The surface covered by this nanobody lies on a putative quinol monooxygenase from Pontibacter. It joins a helical face, bearing phenylalanines among polar side chains, to a short loop and a strand that offers aliphatic side chains and backbone groups free for hydrogen bonding.

Target sequence: MLYIIGIIKIQSEAIETLLALFEPLVSATRLEPGCHRYEVHRTTSDPAVFIMMEEFQSEEDFQAHSQSEHFQKFASSIQPLLAEPLQIYITQQIF

Starting nanobody: EVQLVESGGGVVQPGGSLRLSCVASRILTKYDQMAWYRQTPGNQRDWLATIYPLDGTLYADSVKGRFTVSRDNAKNTVYLQMNSLRPEDTALYYCRDYTTGYWGQGTLVTVSS

Backbone model:
């Protein structure tokens, strides 16, 4: 099981646009056979900061997700709206 | 102390190509996130391209289709292949190591007509 944390910092004027773009991304990603968890969380302290909480069966499944049409469309759409580049952490459970 | 050293900058004609290199003093792995930026005088550094853990890539619209980020972890090196260069690509080019937060010193690219 591959555990992924993604950090999205969006320009404040683009928050509503980002929220609309999440829906097709999440819907399509959850249909991927290797996707076990795909959630969007908003930080309580900064409404422009979002945390992706993701679980994929394998590295190959995550690579397939990152190359998917629904992910690439999402990433291309939000790129001009980002306040900072996307940050992605591959993690493993240790407790 | 981690250091990043960019190289490969120079003077090139419009339409030309250059490959930039960023050599890290630490071991890079497939889980590292590395990025390229550029800066013109009096301006903030502009994000250009990122290579993510497991080799996903994203590009700024201004360089998409012309620039390619890649890495060779055996050489602790990240590359930026720049094709179809334009005068507006003239800048100081930096790499950033997101694991350490460090920047390199930059390599100058000049595209002159």
């Amino acid at each position: 099981m591959l555990y992924i944390i993604g950090i999205i910092k969006i320009q404040s004027e683009a928050i509503e646009t980002l929220l609309a773009l999440f829906e097709p991304l999440v819907s399509a990603t959850r249909l991927e056979p290797g996707c076990h968890r795909y959630e969007v969380h908003r930080t309580t302290s900064d409404p422009a900061v979002f945390i992706m909480m993701e679980e994929f069966q394998s590295e190959e499944d995550f690579q397939a997700h990152s190359q998917s049409e629904h992910f690439q469309k999402f990433a291309s759409s939000i790129q001009p709206l980002l306040a900072e580049p996307l940050q992605i952490y591959i993690t493993q459970q240790i407790f | 102390e981690v250091q990043l050293v960019e190289s490969g900058g120079g003077v090139v004609q419009p339409g030309g190509s250059l490959r930039l290199s960023c050599v890290a003093s630490r071991i890079l792995t497939k889980y590292d996130q590395m990025a390229w930026y550029r800066q013109t005088p009096g301006n903030q550094r502009d994000w250009l391209a990122t290579i993510y853990p497991l080799d996903g890539t994203l590009y700024a619209d201004s360089v998409k289709g012309r620039f390619t980020v890649s890495r060779d972890n055996a050489k602790n090196t990240v590359y930026l292949q720049m094709n179809s260069l334009r005068p507006e690509d003239t800048a100081l080019y930096y790499c950033r190591d997101y694991t350490t937060g460090y920047w390199g010193q930059g390599t100058l690219v000049t595209v002159s007509s």

Every structure and binding effect described here is predicted by computation, not measured. Residues are numbered sequentially along each chain, not by an antibody scheme. All changes are in the binder, and each mutant is made from and compared with the template, the best design up to that point.

## Mutant 1: position 53

The change p.Pro53Ser replaces a CDR2 proline that rests against target Ile88 and Ile90. Predicted binding is greatly reduced, and the mutant cannot be placed reliably on the target. A small polar serine is probably a poor partner for two isoleucines, and it may also loosen the loop.

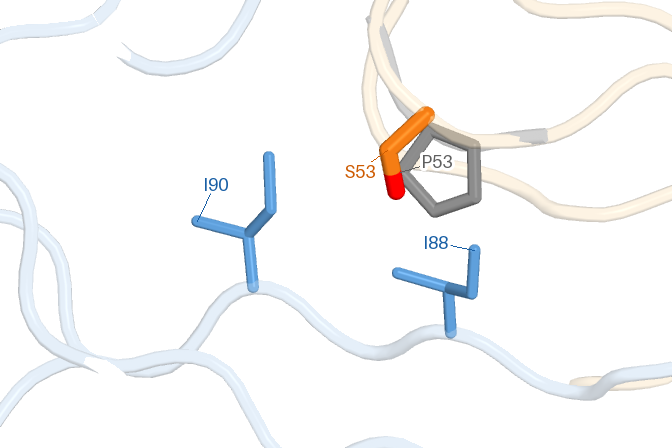
The p.Pro53Ser site beside target Ile88 and Ile90, with the old side chain in gray, the new one in orange and target residues in blue. Each close-up shows one of several predicted models, with close polar atoms joined by dashes; the discussion ignores those that don't recur across predictions.

## Mutant 2: positions 30, 31 and 98

In p.Lys30Arg + p.Tyr31Lys + p.Tyr98Arg, three contacting residues are replaced. In CDR1, Lys30 forms a salt bridge with target Glu59, while Tyr31 hydrogen-bonds to that glutamate and touches target Ile90; Tyr98 in CDR3 meets target Gln87. The mutant scores far below the template. Its pose is too uncertain for contacts to explain why.

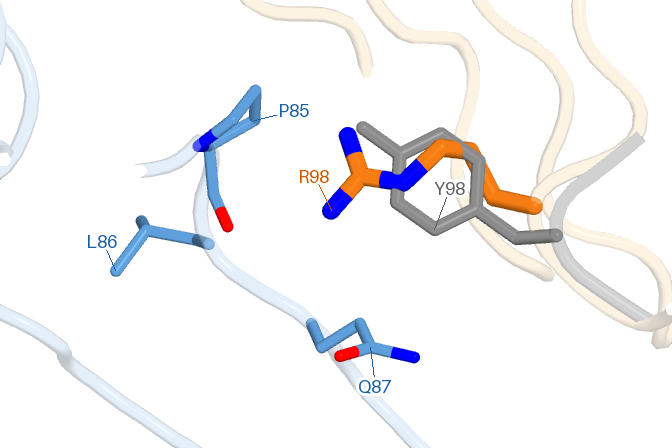
The p.Tyr98Arg change, laid onto the template's pose near target Pro85, Leu86 and Gln87.

## Mutant 3: positions 33, 52 and 98

The combination p.Gln33Arg + p.Tyr52Phe + p.Tyr98Ala faces the target strand. Gln33 in CDR1 hydrogen-bonds to the backbone of target Leu86 and Ile88. Binder Tyr52 touches both and bonds to the Leu86 backbone, while Tyr98 lies against target Gln87.

Predicted affinity falls sharply. The binder shifts, Phe52 meets target Phe62 and Ile90, and Arg33 and Ala98 only graze the helical side. Losing the glutamine's backbone bonds may unseat the binder, although no change is isolated.

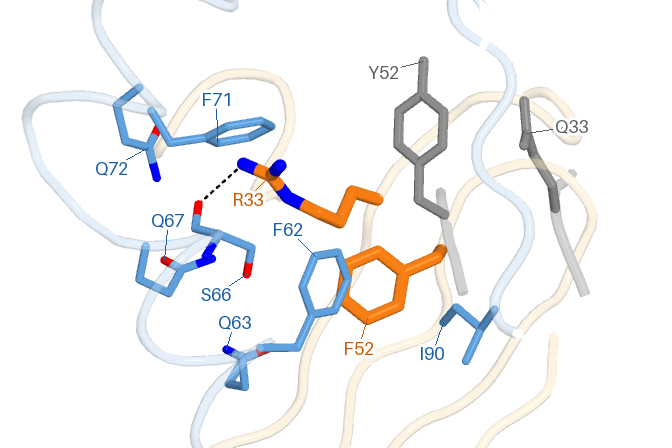
The p.Tyr52Phe + p.Gln33Arg changes, with target residues including Phe62, Ser66, Phe71 and Ile90.

## Mutant 4: positions 30, 31 and 33

With p.Lys30Arg + p.Tyr31Asn + p.Gln33Asn, CDR1 is altered where it meets target Glu59, Ile90 and the strand backbone. The mutant underperforms in silico. Arg30 keeps the salt bridge and Asn31 still touches target Ile90, but neither Asn33 nor binder Tyr52 bonds to target Leu86. Asn33 holds only the target Ile88 backbone, suggesting that the shorter amide lacks reach.

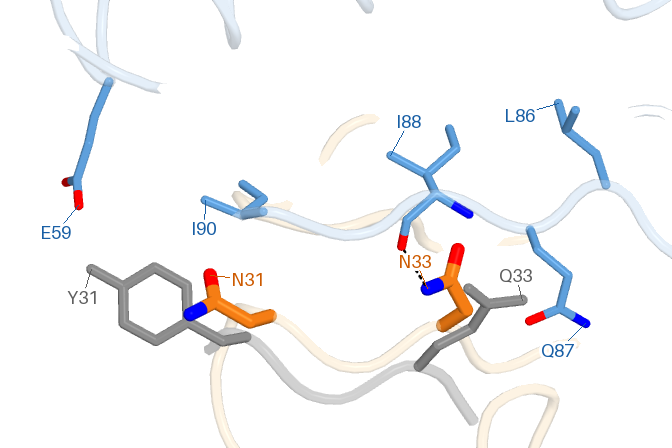
The p.Gln33Asn + p.Tyr31Asn changes beside target Glu59, Leu86, Ile88 and Ile90.

## Mutant 5: position 50

The change p.Thr50Phe enlarges a CDR2 residue that only brushes target Pro85. Predicted binding is reduced. The ring settles against that proline, but binder Trp47 loses it, and binder Tyr52 loses its bond to target Leu86. The added bulk appears to displace its neighbours.

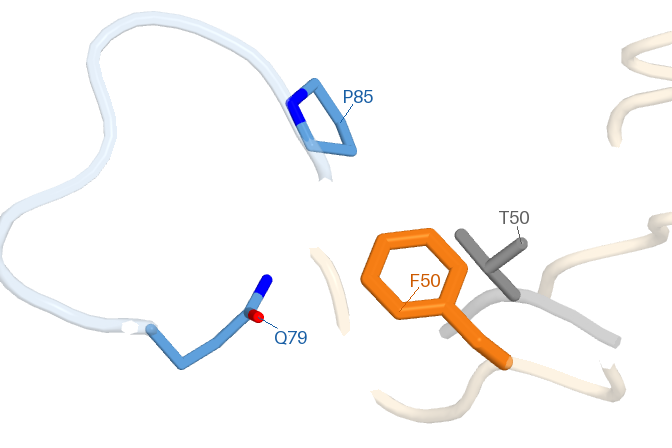
The p.Thr50Phe site with target Gln79 and Pro85.

## Mutant 6: position 52

In p.Tyr52Met, methionine replaces the tyrosine that touches target Leu86 and Ile88 and bonds to the Leu86 backbone. Predicted affinity rises, and this mutant becomes the template.

Met52 contacts target Ser66, Phe71 and Ile88, and the backbone of binder Thr57 gains a hydrogen bond to target Gln72. A flexible nonpolar chain seems to fit between helix and strand well enough to offset losing both the tyrosine's bond and that of binder Gln33 to target Ile88.

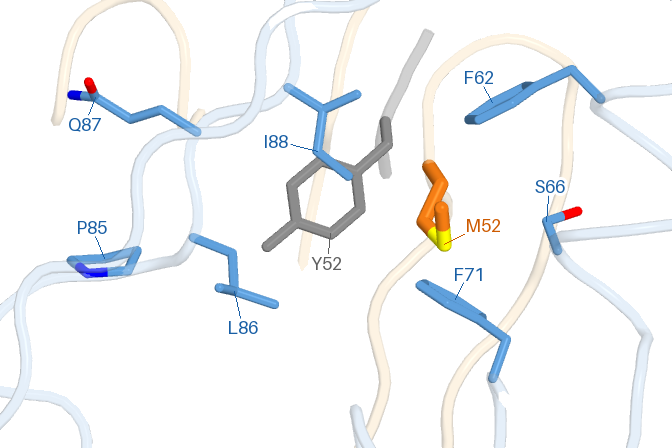
The p.Tyr52Met site among target Phe62, Ser66, Phe71, Leu86 and Ile88.

## Mutant 7: positions 31, 33 and 98

The set p.Tyr31Met + p.Gln33Asn + p.Tyr98Trp alters residues that now contact, respectively, target Glu59 and Ile90, the Leu86 backbone, and Pro85. The mutant scores far below the template. Trp98 spreads over target Pro85, Gln87 and Tyr89, but Met31 finds no lasting partner, Asn33 makes only glancing contact and the binder's Lys30 salt bridge disappears. Disengagement of CDR1 as a whole probably outweighs the broader CDR3 contact.

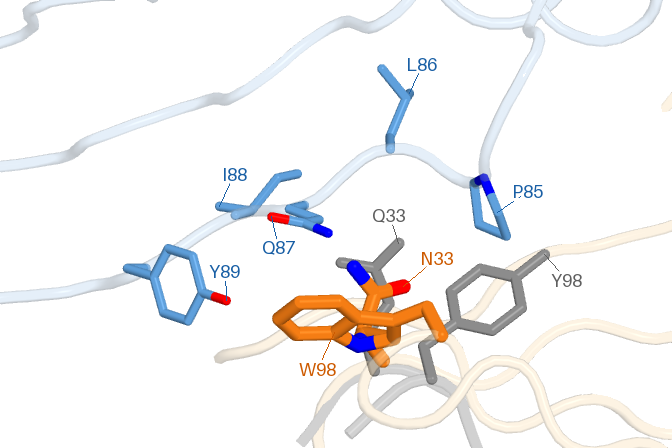
The p.Tyr98Trp + p.Gln33Asn changes along target Pro85 to Tyr89.

## Mutant 8: positions 98 and 99

The CDR3 pair p.Tyr98Asn + p.Thr99Arg replaces a tyrosine lying on target Pro85 and a threonine without a stable partner. Predicted binding is improved, and both changes are carried forward.

Asn98 keeps the proline contact and its backbone bonds to target Gln87, which Arg99 touches lightly. Binder Trp47 and Leu58 gain contacts with target Ser76 and Gln72, respectively. The binder may be better seated overall, but neither change can be credited alone.

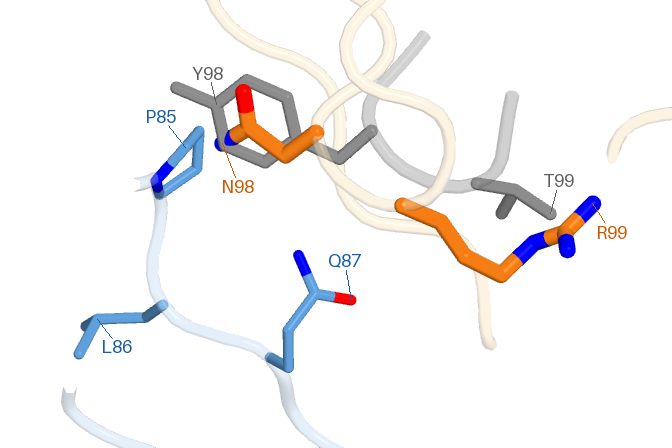
The p.Tyr98Asn + p.Thr99Arg changes near target Pro85, Leu86 and Gln87.

## Mutant 9: position 54

The change p.Leu54Tyr affects a CDR2 leucine nestled against target Glu59, Phe62 and Gln63. Predicted affinity falls. Tyrosine keeps these contacts and adds target Leu2 and Ile90, while binder Tyr31 loses its hydrogen bond. The contacts give no clear explanation, although the larger ring may crowd the site.

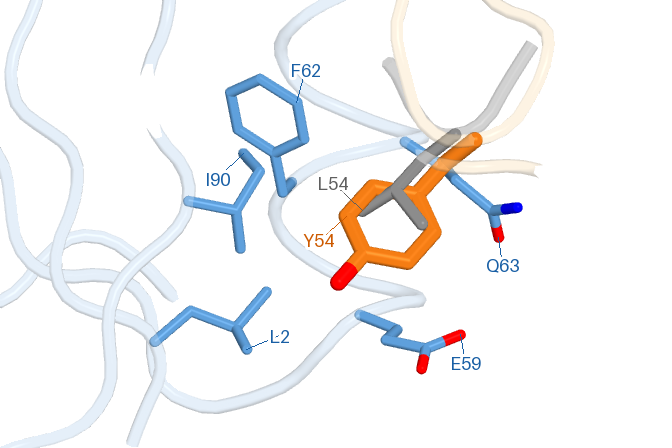
The p.Leu54Tyr site with target Leu2, Glu59, Phe62, Gln63 and Ile90.

## Mutant 10: positions 30 and 99

Two positive charges are removed by p.Lys30Ser + p.Arg99Thr, one paired with target Glu59 and one skimming target Gln87. The mutant underperforms the template in silico. Neither new residue holds a contact, and binder Asn98 loses its backbone bond to target Gln87. Arg99 may help position CDR3, though its loss is not separated from that of the salt bridge.

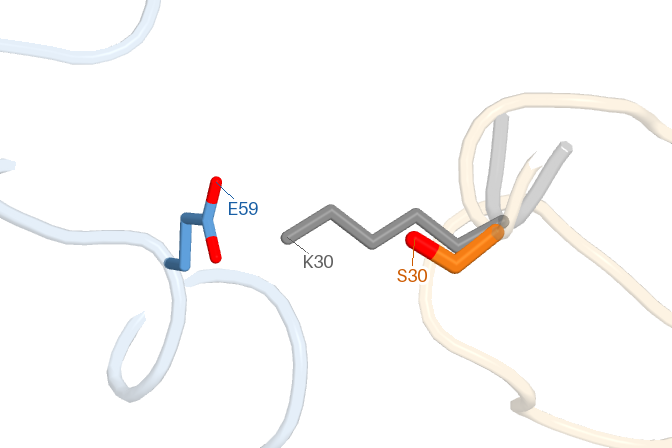
The p.Lys30Ser site opposite target Glu59.

## Mutant 11: positions 31 and 96

The pair p.Tyr31Phe + p.Arg96Lys removes the hydroxyl that bonds to target Glu59 and replaces a CDR3 arginine resting on target Pro85. Predicted binding is essentially unchanged, and the template is retained. Phe31 still touches target Ile90, whereas Lys96 scarcely reaches the proline. New hydrogen bonds from binder Gln33 and Arg99 to the target strand may compensate.

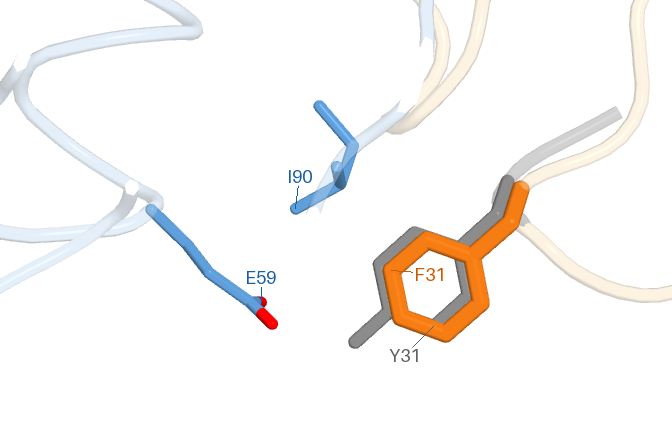
The p.Tyr31Phe site with target Glu59 and Ile90.

## Mutant 12: position 56

In p.Gly56Phe, a ring is added where CDR2 only grazes target Ser66. The mutant scores about level with the template and is not adopted. Phe56 contacts target Phe62, Ser66, Phe71 and Ile88, but binder Met52 gives up target Phe71 and binder Trp47 leaves target Ser76. Gains and losses plausibly cancel.

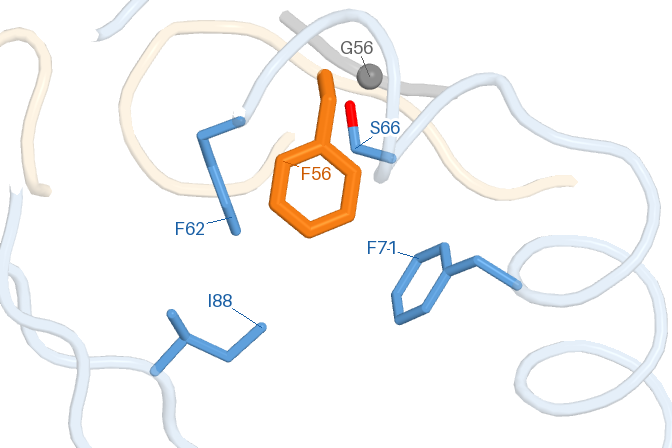
The p.Gly56Phe site among target Phe62, Ser66, Phe71 and Ile88.

## Mutant 13: positions 31 and 56

The changes p.Tyr31Ser + p.Gly56Val replace the tyrosine contacting target Glu59 and Ile90 and the glycine near target Ser66. Predicted affinity hardly moves, so the template stays. Val56 leans on target Ser66, Ser31 has no regular partner, and the binder's Lys30 salt bridge is lost. New hydrogen bonds to target Ile88 and Ser76 may compensate, or the lost contacts may be worth little.

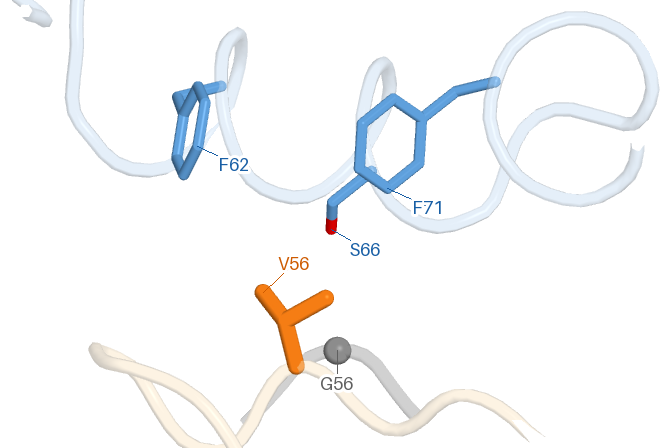
The p.Gly56Val site near target Phe62, Ser66 and Phe71.

## Mutant 14: positions 31, 33 and 56

The set p.Tyr31Trp + p.Gln33Phe + p.Gly56Leu enlarges residues facing, respectively, target Glu59 and Ile90, the Leu86 backbone, and Ser66. Predicted binding is greatly reduced. All the new side chains touch the target, but Phe33 cannot hydrogen-bond as glutamine does, and binder Pro53 and Leu54 lose target Ile88 and Phe62, respectively. The combined bulk may prise CDR2 away.

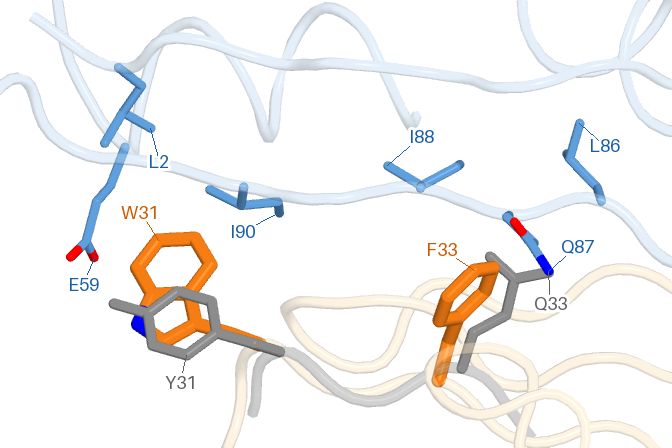
The p.Tyr31Trp + p.Gln33Phe changes with target Leu2, Glu59, Leu86, Gln87, Ile88 and Ile90.

## Mutant 15: positions 57 and 99

In p.Thr57Pro + p.Arg99Lys, the outgoing threonine bonds through its backbone to target Gln72, and the arginine brushes target Gln87. The mutant scores below the template. Pro57 preserves the bond, while Lys99 makes no persistent contact. This again suggests a role for arginine at 99, although proline could also strain CDR2.

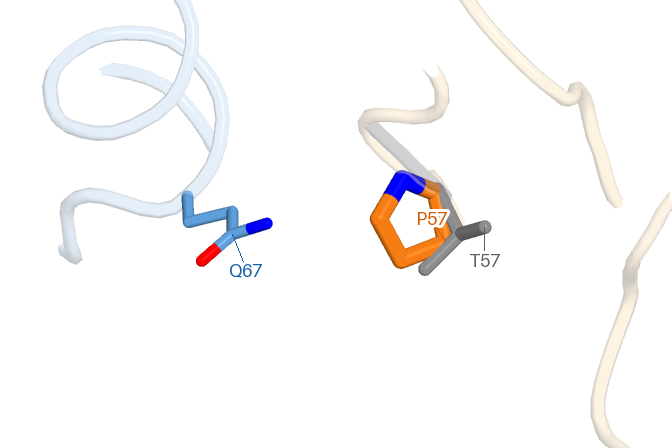
The p.Thr57Pro site beside target Gln67.

## Mutant 16: position 31

The change p.Tyr31His puts a smaller ring in place of the one contacting target Glu59 and Ile90. Predicted binding is about the same, and the template stands. His31 lacks the hydrogen bond and only skims target Ile90, which binder Leu54 now reaches. The tyrosine thus appears dispensable.

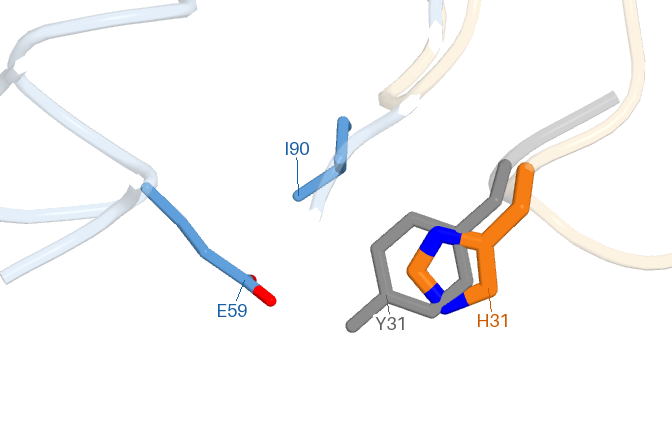
The p.Tyr31His site with target Glu59 and Ile90.

## Mutant 17: positions 30 and 57

The pair p.Lys30Asp + p.Thr57Lys reverses the charge paired with target Glu59 and replaces the residue bonded to target Gln72. The mutant performs much like the template in silico and is set aside. Asp30 has no stable contact, and Lys57 keeps the backbone bond. The salt bridge probably contributes little, which points toward position 99 as the cause in mutant 10.

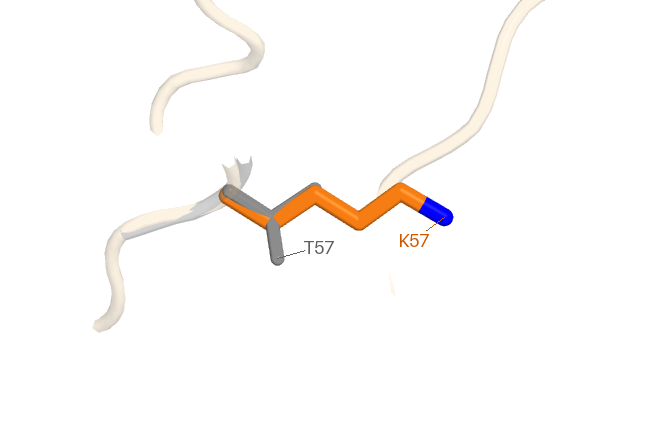
The p.Thr57Lys site, with no target residue near enough to be drawn.

## Mutant 18: position 31

With p.Tyr31Asn, a small amide replaces the ring beside target Glu59 and Ile90. Predicted affinity is roughly unchanged, and the template is kept. Asn31 only grazes the isoleucine, while binder Gln33 and Arg99 gain hydrogen bonds to the target strand. This tolerance suggests that the same change was not the main liability in mutant 4, although that template differed.

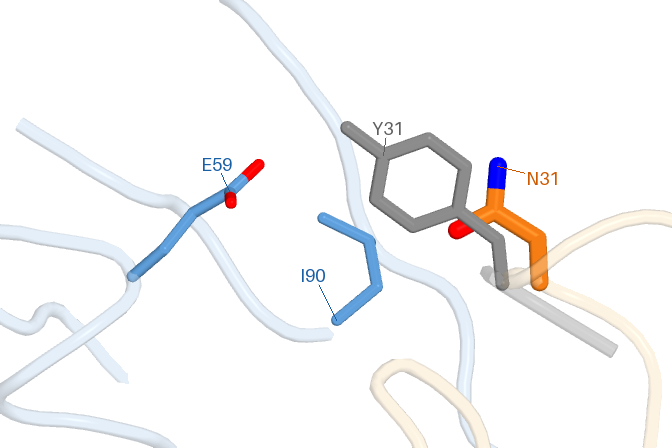
The p.Tyr31Asn site near target Glu59 and Ile90.

## Mutant 19: positions 31, 53 and 56

The combination p.Tyr31Asp + p.Pro53Val + p.Gly56Phe replaces the tyrosine at target Glu59 and Ile90, the proline on target Ile88 and Ile90, and the glycine near target Ser66. It outperforms the template in silico and replaces it.

Val53 keeps both isoleucine contacts, Phe56 meets target Phe62, Ser66, Phe71 and Ile88, and binder Met52 moves onto target Leu86 and Ile88. Asp31 has no lasting partner, and the binder's Lys30 salt bridge is lost. Since Phe56 alone makes little difference, the gain seems to need another change; valine may let the hydrophobic residues settle together, but it is not tested alone.

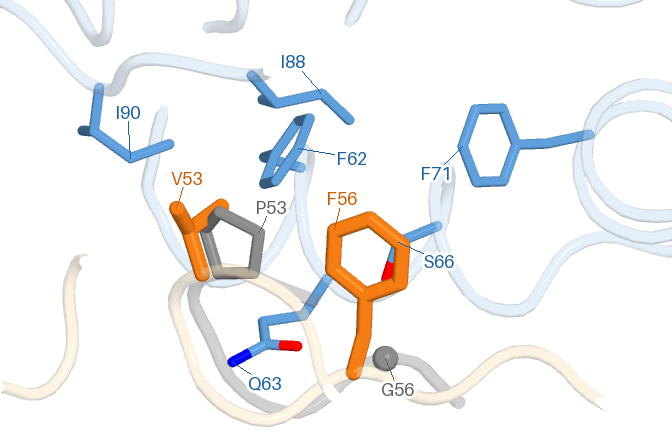
The p.Gly56Phe + p.Pro53Val changes among target Phe62, Ser66, Phe71, Ile88 and Ile90.

## Final design and target preferences

Mutant 19 is the best design overall. It carries p.Tyr31Asp + p.Tyr52Met + p.Pro53Val + p.Gly56Phe + p.Tyr98Asn + p.Thr99Arg, scores far above the starting nanobody in silico and has a confidently predicted interface.

Final sequence: EVQLVESGGGVVQPGGSLRLSCVASRILTKDDQMAWYRQTPGNQRDWLATIMVLDFTLYADSVKGRFTVSRDNAKNTVYLQMNSLRPEDTALYYCRDNRTGYWGQGTLVTVSS

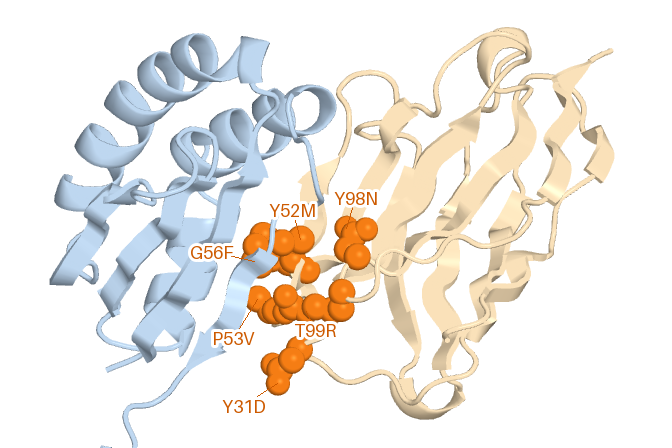
The whole final complex, with the target in pale blue, the binder in pale orange and side chains that differ from the start as orange spheres.

The predictions favor a hydrophobic CDR2 covering target Phe62, Phe71, Leu86, Ile88 and Ile90: flexible methionine at 52, compact nonpolar valine or proline at 53, leucine at 54 and, alongside Val53 and Asp31, phenylalanine at 56. Binder Trp47 and Leu58, with the backbone at 57 and 59, hold the adjoining helical surface.

Along the target strand, the predictions favor hydrogen bonds from glutamine at 33, the backbone of Asn98 and arginine at 99, with binder Arg96 against target Pro85. Binder position 31 accepts varied residues, and the salt bridge from 30 appears optional. Serine at 53 and aromatic rings at 50 or 54 are best avoided. So is replacing Gln33 or Arg99, which always accompanies reduced predicted binding, although both are tested only alongside other changes.